User: The target is a cupin type-2 domain-containing protein from Corynebacterium.

Target sequence: MSFHDVIAAAPAPVDGDGPAVQRLQTADGVNLIAMRFRAGQSLPDHRAAHPILVQCMEGRVRFSVGDRTETLTPGRVAHLPSMVPHRVDADEDSVFLLSMLT

Starting nanobody, numbered sequentially: QVQLQESGGGVVGPGGSLRLACAFSGRIRGKQYMAWFRQTPGEERDFVAAIDLDDGSPSYGDFVEGRFTITRDNAKNTVNLQMNFLKPEDTADYYCAAFEPTYFILRNEYWGQGTQVTVSS

Here is the predicted structure of the unmutated complex.
């Protein structure tokens, strides 16, 4: 069993266009990655090699796939298949959890 | 620099099979993903299959429906796509691609020239 307090474990914010990133776990079929965004930071279009679940643990981010954009705030989960391009844009200081299903 | 060369495209009847090959060179040290995409004129490239060159784990686009199999031969620096039960809607240009991971994100994309697959009725 592993336990993660994602907000507390998320790394300190960094300067620049993108978030601070910290791997929390690599284990049995899932990789957990925490990210800390300052408002205005983004991850521009990219792909993941595996299916992902994404959640905003604190704050507000926009999650975009093609022309579709969904606002993620706590309580919402998005699923994306492998190799689909997507981007993340933070509207507020945010903590974001990526669960990669390996 | 990664260089990619596809081969094995051609014309086949519905229900037929083709085997595509992608020879690659300039492999970067570390983990690398190889993939096949396809494209019809006027549309974006659709994901077909990917394979992790390190552990051989494959993944597939939904439309594949178990009909295609991606494999690797790291000794020969090739990946192959076995395509079975081909349908006319599989007609497309097929591209080999290589992705260099940065942490958990696939960036630094490299693309081959493509090989045409035509499934005629």
């Amino acid at each position: 069993m592993s336990f993660h307090d994602v907000i507390a474990a998320a790394p300190a914010p960094v300067d620049g266009d993108g978030p601070a990133v910290q791997r929390l776990q690599t284990a049995d079929g899932v990789n957990l990655i925490a990210m800390r965004f300052r408002a205005g930071q983004s991850l521009p279009d990219h792909r993941a090699a595996h299916p992902i679940l994404v959640q905003c643990m604190e704050g507000r981010v926009r999650f975009s796939v093609g022309d579709r954009t969904e606002t993620l705030t706590p309580g919402r989960v998005a699923h994306l298949p492998s190799m689909v391009p997507h981007r993340v844009d933070a509207d507020e200081d945010s903590v974001f959890l990526l669960s990669m299903l390996t | 620099q990664v260089q990619l060369q596809e081969s094995g495209g051609g014309v086949v009847g519905p229900g037929g099979s083709l085997r595509l090959a992608c020879a690659f060179s300039g492999r970067i040290r570390g983990k690398q993903y190889m993939a096949w995409f396809r494209q019809t004129p006027g549309e974006e490239r659709d994901f077909v299959a990917a394979i992790d060159l390190d552990d051989g784990s494959p993944s597939y686009g939904d439309f594949v429906e178990g009909r295609f199999t991606i494999t690797r031969d790291n000794a020969k620096n090739t990946v192959n796509l076995q395509m079975n039960f081909l349908k006319p809607e599989d007609t497309a240009d097929y591209y080999c691609a290589a992705f260099e991971p940065t942490y958990f994100i696939l960036r630094n994309e490299y693309w081959g020239q493509g090989t045409q697959v035509t499934v005629s009725s």

Reply: All structures and binding changes discussed here are computed predictions, not experimental observations.

User: In the first trial, is S57D/P58T in the binder's CDR2 harmful or helpful?

Reply: Very helpful, according to the prediction. The starting design has no reliable pose, whereas this one docks with D57 hydrogen-bonded to target H50, a natural partner for a carboxylate. T58 only grazes H50. Both substitutions enter the running best.

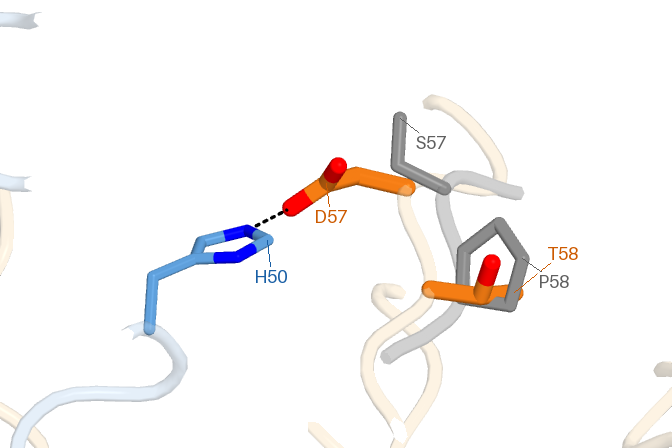
S57D/P58T near target H50, with the old binder overlaid on the new pose, old side chains gray, new ones orange and target residues blue. Each close-up shows one of several predicted models, with close polar atoms joined by dashes; the text goes by what most predictions agree on, which may be fewer bonds.

User: Does F104L/I105V in CDR3 render the binder less effective?

Reply: Yes, it is predicted to be less effective. Binder F104 rests against target I33 and M100, but leucine reaches only I33. Shortening I105 to valine keeps target H46 and loses L43. Both smaller side chains cover less hydrophobic surface, so either could be responsible.

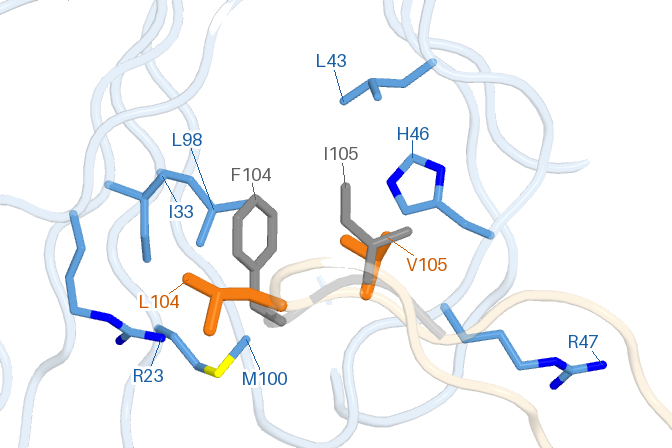
F104L/I105V with target I33, L43, H46 and M100.

User: What verdict would you give F99G/Y103G, also in CDR3?

Reply: Very unfavourable; predicted binding falls sharply, and no reliable pose remains. Binder F99 lies against target R47 and M83, while Y103 has no consistent contact. Losing the F99 ring is the likelier cause, though two glycines could also loosen the loop.

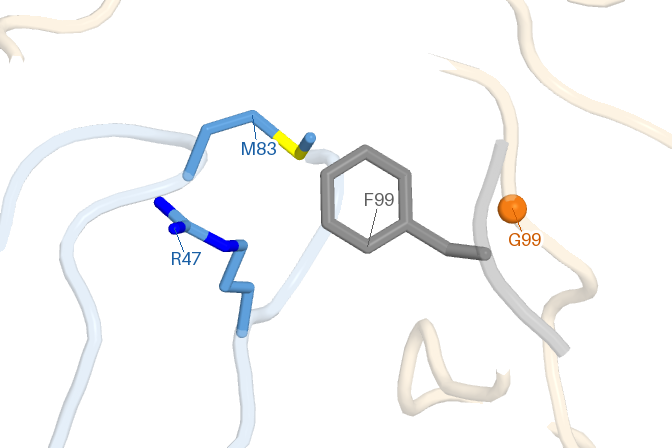
F99G with target R47 and M83.

User: Statement: S59I/R107K would impair recognition of the target. True?

Reply: True, in the prediction. In CDR2, S59 hydrogen-bonds to the backbone of target A49. Isoleucine leans on A49 and H50 but has no hydroxyl to make that bond. In CDR3, R107 rests against target H46, which lysine hardly reaches. Either loss may matter.

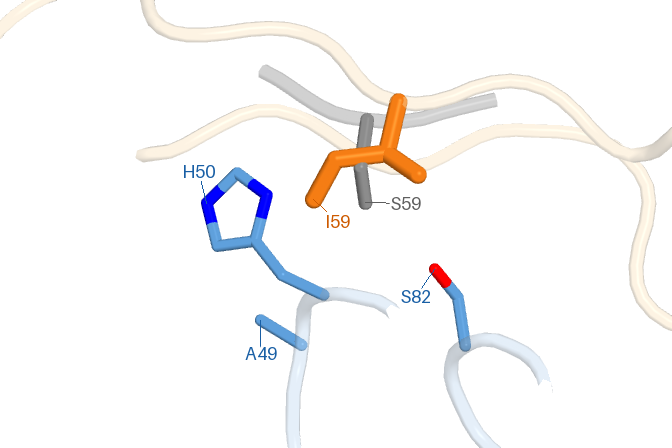
S59I with target A49, H50 and S82.

User: How does L106F in CDR3 fare against the running best?

Reply: It is predicted to fare much worse. Like leucine, phenylalanine contacts target R47, A49 and M83 and keeps a backbone-to-backbone hydrogen bond with R47. However, binder R107 loses its contact with target H46. The bulkier ring may shift the loop, though the contacts only partly explain so large a drop.

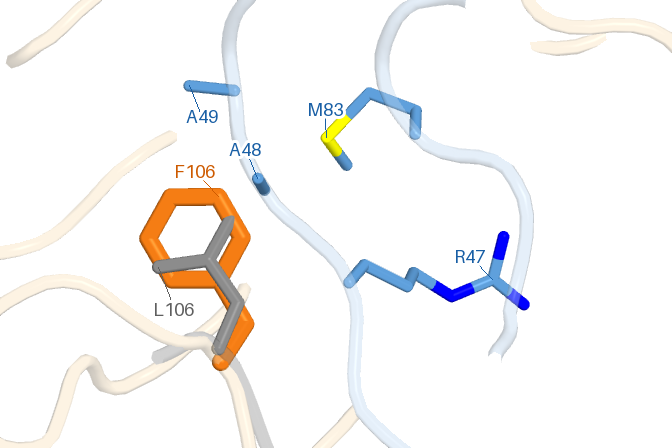
L106F with target R47, A48, A49 and M83.

User: Does S59Y/F104I improve binding?

Reply: No, it makes predicted binding far worse, leaving no dependable pose. Tyrosine is probably too long to reproduce the bond from S59 to target A49, and isoleucine lacks the broad ring that F104 sets against target I33 and M100. Their effects cannot be separated here.

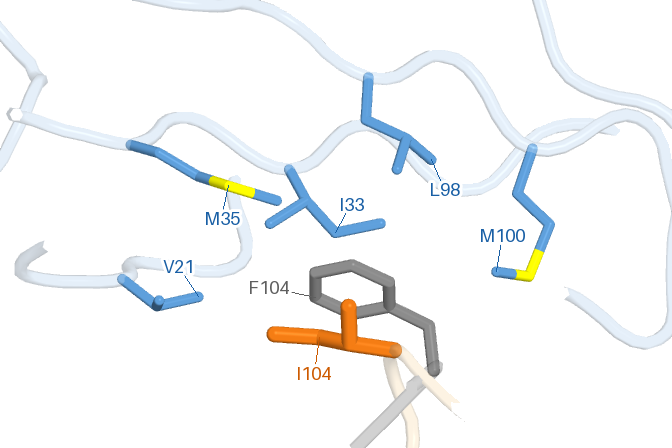
F104I with target V21, I33, M35, L98 and M100.

User: Is Y33I in CDR1 harmful or helpful?

Reply: Neither, apparently; predicted binding is about the same. Binder Y33 touches target A49, while isoleucine makes no lasting contact, suggesting that this contact contributes little. The running best keeps Y33.

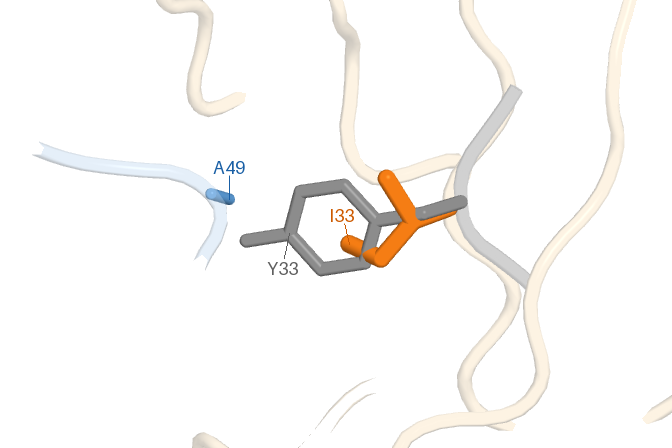
Y33I with target A49.

User: Does the reversion D57S render the binder less effective?

Reply: Yes, far less effective in the prediction. The hydrogen bond to target H50 dwindles to a glancing contact, and binder R107 leaves target H46. A new bond from binder Y103 to the backbone of target R23 does not compensate. Since T58 is still present, this shows that the first trial's gain depends on D57.

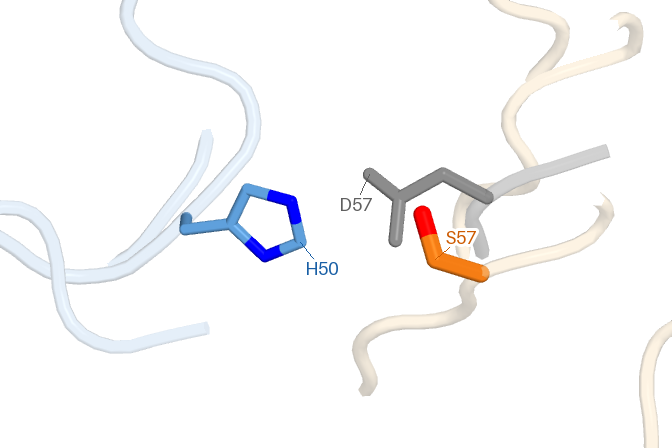
D57S with target H50.

User: What verdict would you give S59N/Y103H/L106Q?

Reply: Strongly unfavourable; predicted binding goes down. N59 keeps the bond to target A49 and adds one to target S82, and binder position 103 has no stable contact either way. Polar Q106, however, loses leucine's backbone bond to target R47 and its packing against R47, A49 and M83. Binder I105 also loses target H46. L106Q is the main suspect, although it is not tested alone.

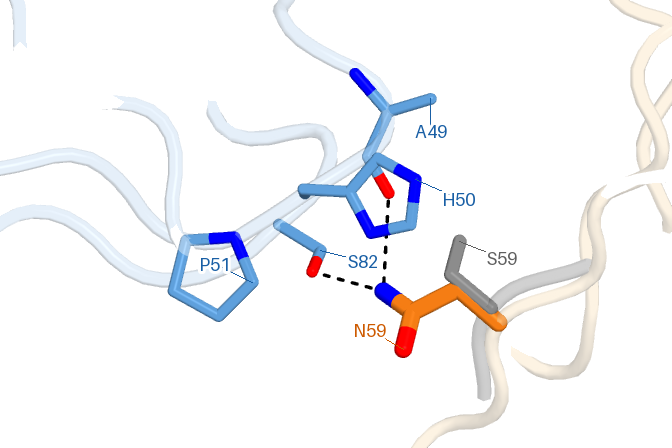
S59N with target A49, H50, P51 and S82.

User: Statement: Y103G/I105M/R107V would impair recognition. True?

Reply: Not true; recognition is predicted to improve, and all three join the running best. M105 contacts target L43 and H46 as isoleucine does, V107 only brushes H46 where arginine rests against it, and G103, like tyrosine, has no consistent contact. Flexible methionine may fit better, but the contacts do not explain the gain or single out one substitution. Tolerance of G103 here also points toward F99G as the trouble in the third trial.

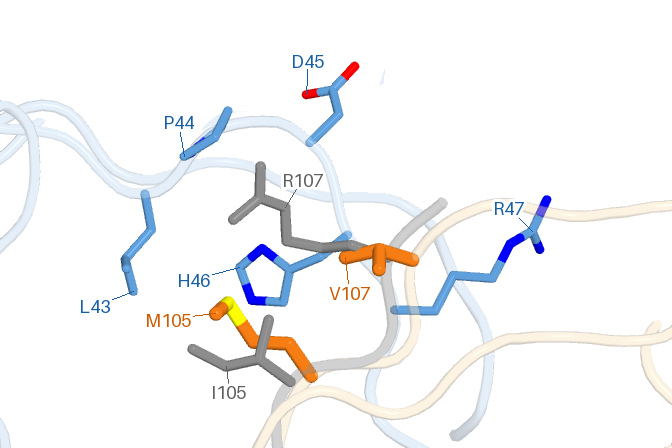
I105M/R107V with target L43, D45, H46 and R47.

User: How does F99Y fare against the running best?

Reply: It fares about equally in the prediction. Tyrosine preserves the ring's packing against target R47 and M83 and adds a hydrogen bond to R47. That bond may merely replace bonds to water, bringing no net gain. F99 stays.

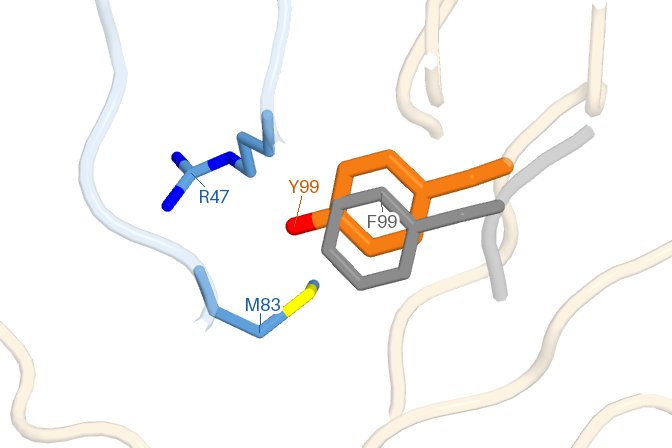
F99Y with target R47 and M83.

User: Does T102I in CDR3 improve binding?

Reply: Yes, predicted binding improves, and I102 is carried forward. Neither threonine nor isoleucine makes a persistent contact with the target, so the contacts offer no explanation. An effect on the loop's shape is one possibility.

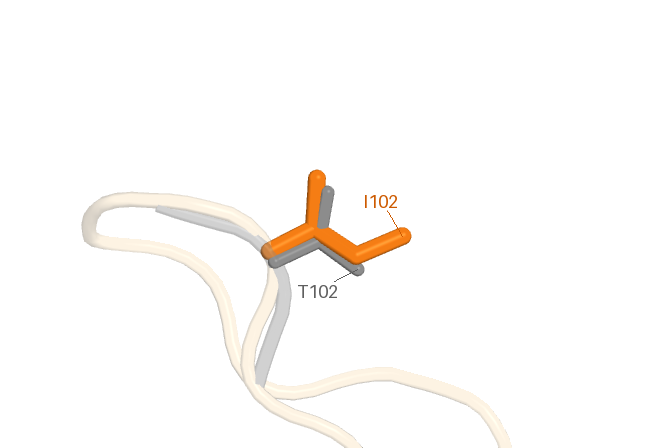
T102I, with no target residue near enough to be drawn.

User: Is D57N/F104N harmful or helpful?

Reply: Very harmful, by the prediction. In the running best, binder F104 now nestles among target V21, I33, M35, L43 and L98. Small, polar asparagine keeps only I33 of these, although it touches target M100 and hydrogen-bonds to target R23. Meanwhile, neutral N57 loses aspartate's bond to target H50. Both losses plausibly contribute.

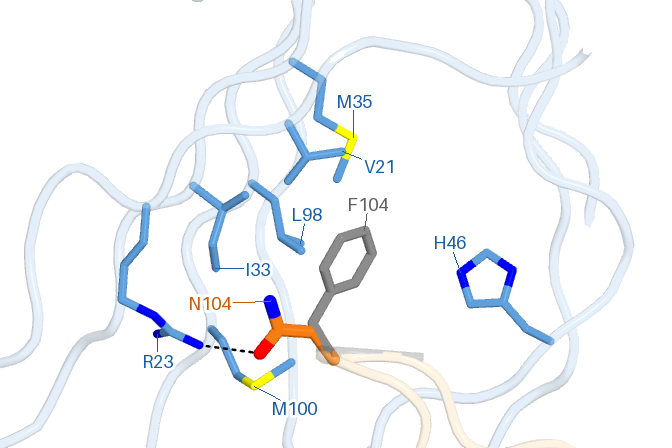
F104N with target V21, R23, I33, M35, L98 and M100.

User: Does F99Y/M105F/V107I render the binder less effective?

Reply: Yes, it is predicted to be much less effective. Y99 again bonds to target R47, and I107, like valine, only skims target H46. F105 keeps target L43 and H46 and extends to M35 and L98, but binder F104 loses M35, L43 and L98 and picks up target R23. The new ring seems to crowd its neighbour out of the hydrophobic patch. With F99Y neutral earlier, M105F is the likeliest cause.

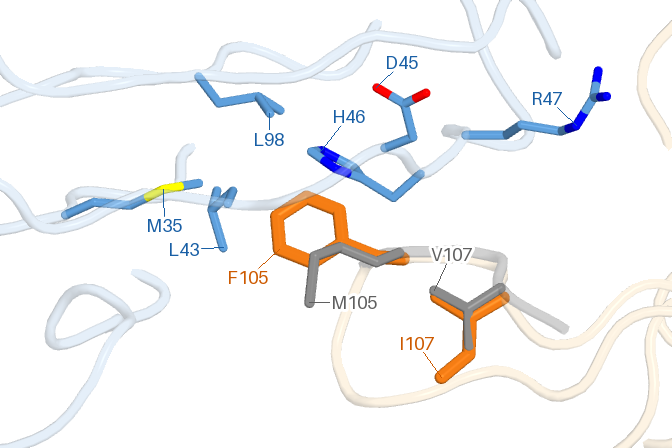
M105F/V107I with target M35, L43, H46 and L98.

User: What verdict would you give G30I in CDR1?

Reply: Neutral; predicted binding is essentially flat. Neither residue engages the target consistently, so the added hydrophobic side chain apparently finds nothing to cover. G30 stays.

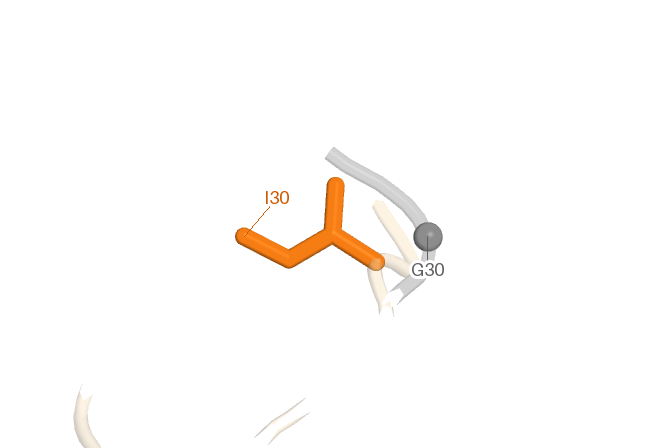
G30I, with no target residue close enough to show.

User: Statement: Y33N/F104L/V107L would impair recognition. True?

Reply: True; predicted recognition is severely impaired, and the binder no longer has a reliable pose. Before the change, binder Y33 touches target A49, V107 grazes target D45 and H46, and F104 fills the hydrophobic patch. F104L is the leading suspect, since every variant replacing that ring does worse, but each also carries other substitutions.

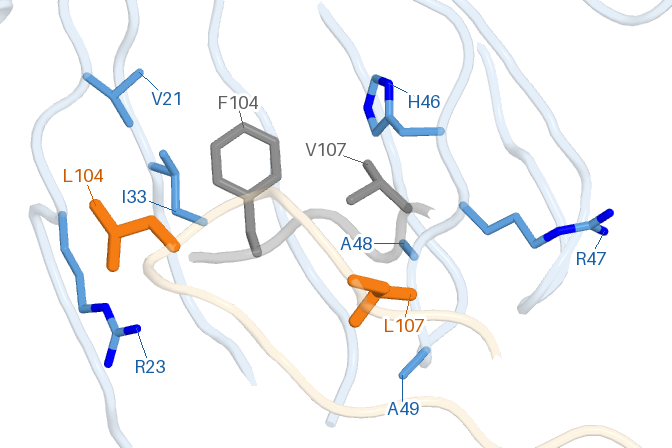
F104L/V107L with target V21, I33, H46 and R47.

User: How does D57H fare against the running best?

Reply: Far worse, in the prediction. Histidine makes only slight contact with target H50, losing the hydrogen bond, and binder S59 also loses its bond to target A49. Serine, asparagine and histidine all fail to keep the H50 bond, suggesting that it takes a carboxylate rather than just a polar group.

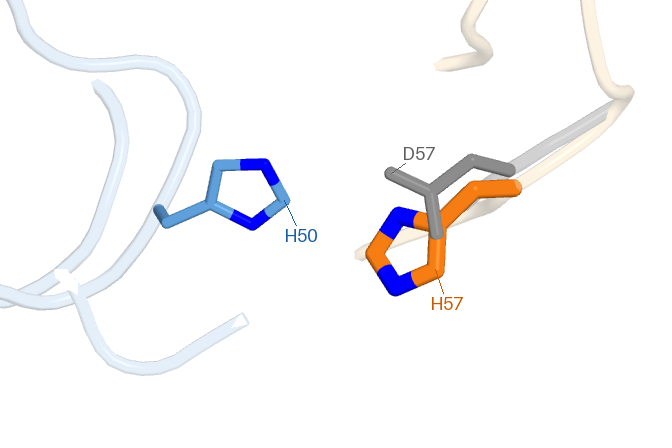
D57H near target H50, with the old binder overlaid on the new pose.

User: Which design is best overall, and what does this target want from a binder?

Reply: The best carries S57D/P58T/T102I/Y103G/I105M/R107V. It has a confidently modelled interface and is predicted to bind far better than the starting design.

Final sequence: QVQLQESGGGVVGPGGSLRLACAFSGRIRGKQYMAWFRQTPGEERDFVAAIDLDDGDTSYGDFVEGRFTITRDNAKNTVNLQMNFLKPEDTADYYCAAFEPIGFMLVNEYWGQGTQVTVSS

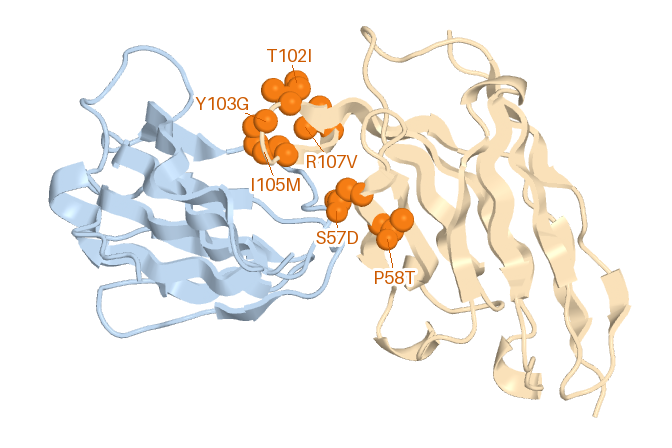
The whole final complex, with the target pale blue, the binder pale orange and side chains that differ from the start as orange spheres.

The predictions favour a hydrophobic CDR3 with closely fitted side chains. Binder F104 sets its ring among target V21, I33, M35, L43 and L98, while M105 covers target L43 and H46. L106 fits against target R47, A49 and M83, bonding to R47 backbone to backbone. Binder position 99 suits an aromatic ring, phenylalanine or tyrosine, against target R47 and M83.

In CDR2, they favour aspartate at 57 for target H50 and a small hydrogen-bond donor such as serine at 59 for the target A49 backbone. Binder E109 forms a salt bridge with target R47, and the binder's framework residues F37 and F47 contact target M83, with F47 also reaching S82, though no trial tests these three. I102 helps without a steady contact, and binder positions 30 and 33 tolerate isoleucine.

The predictions argue against replacing D57 or enlarging L106 to phenylalanine. Less directly, from combined substitutions, they disfavour removing the ring at 99 or 104, adding a competing ring at 105, making 106 polar, or placing a bulky residue at 59.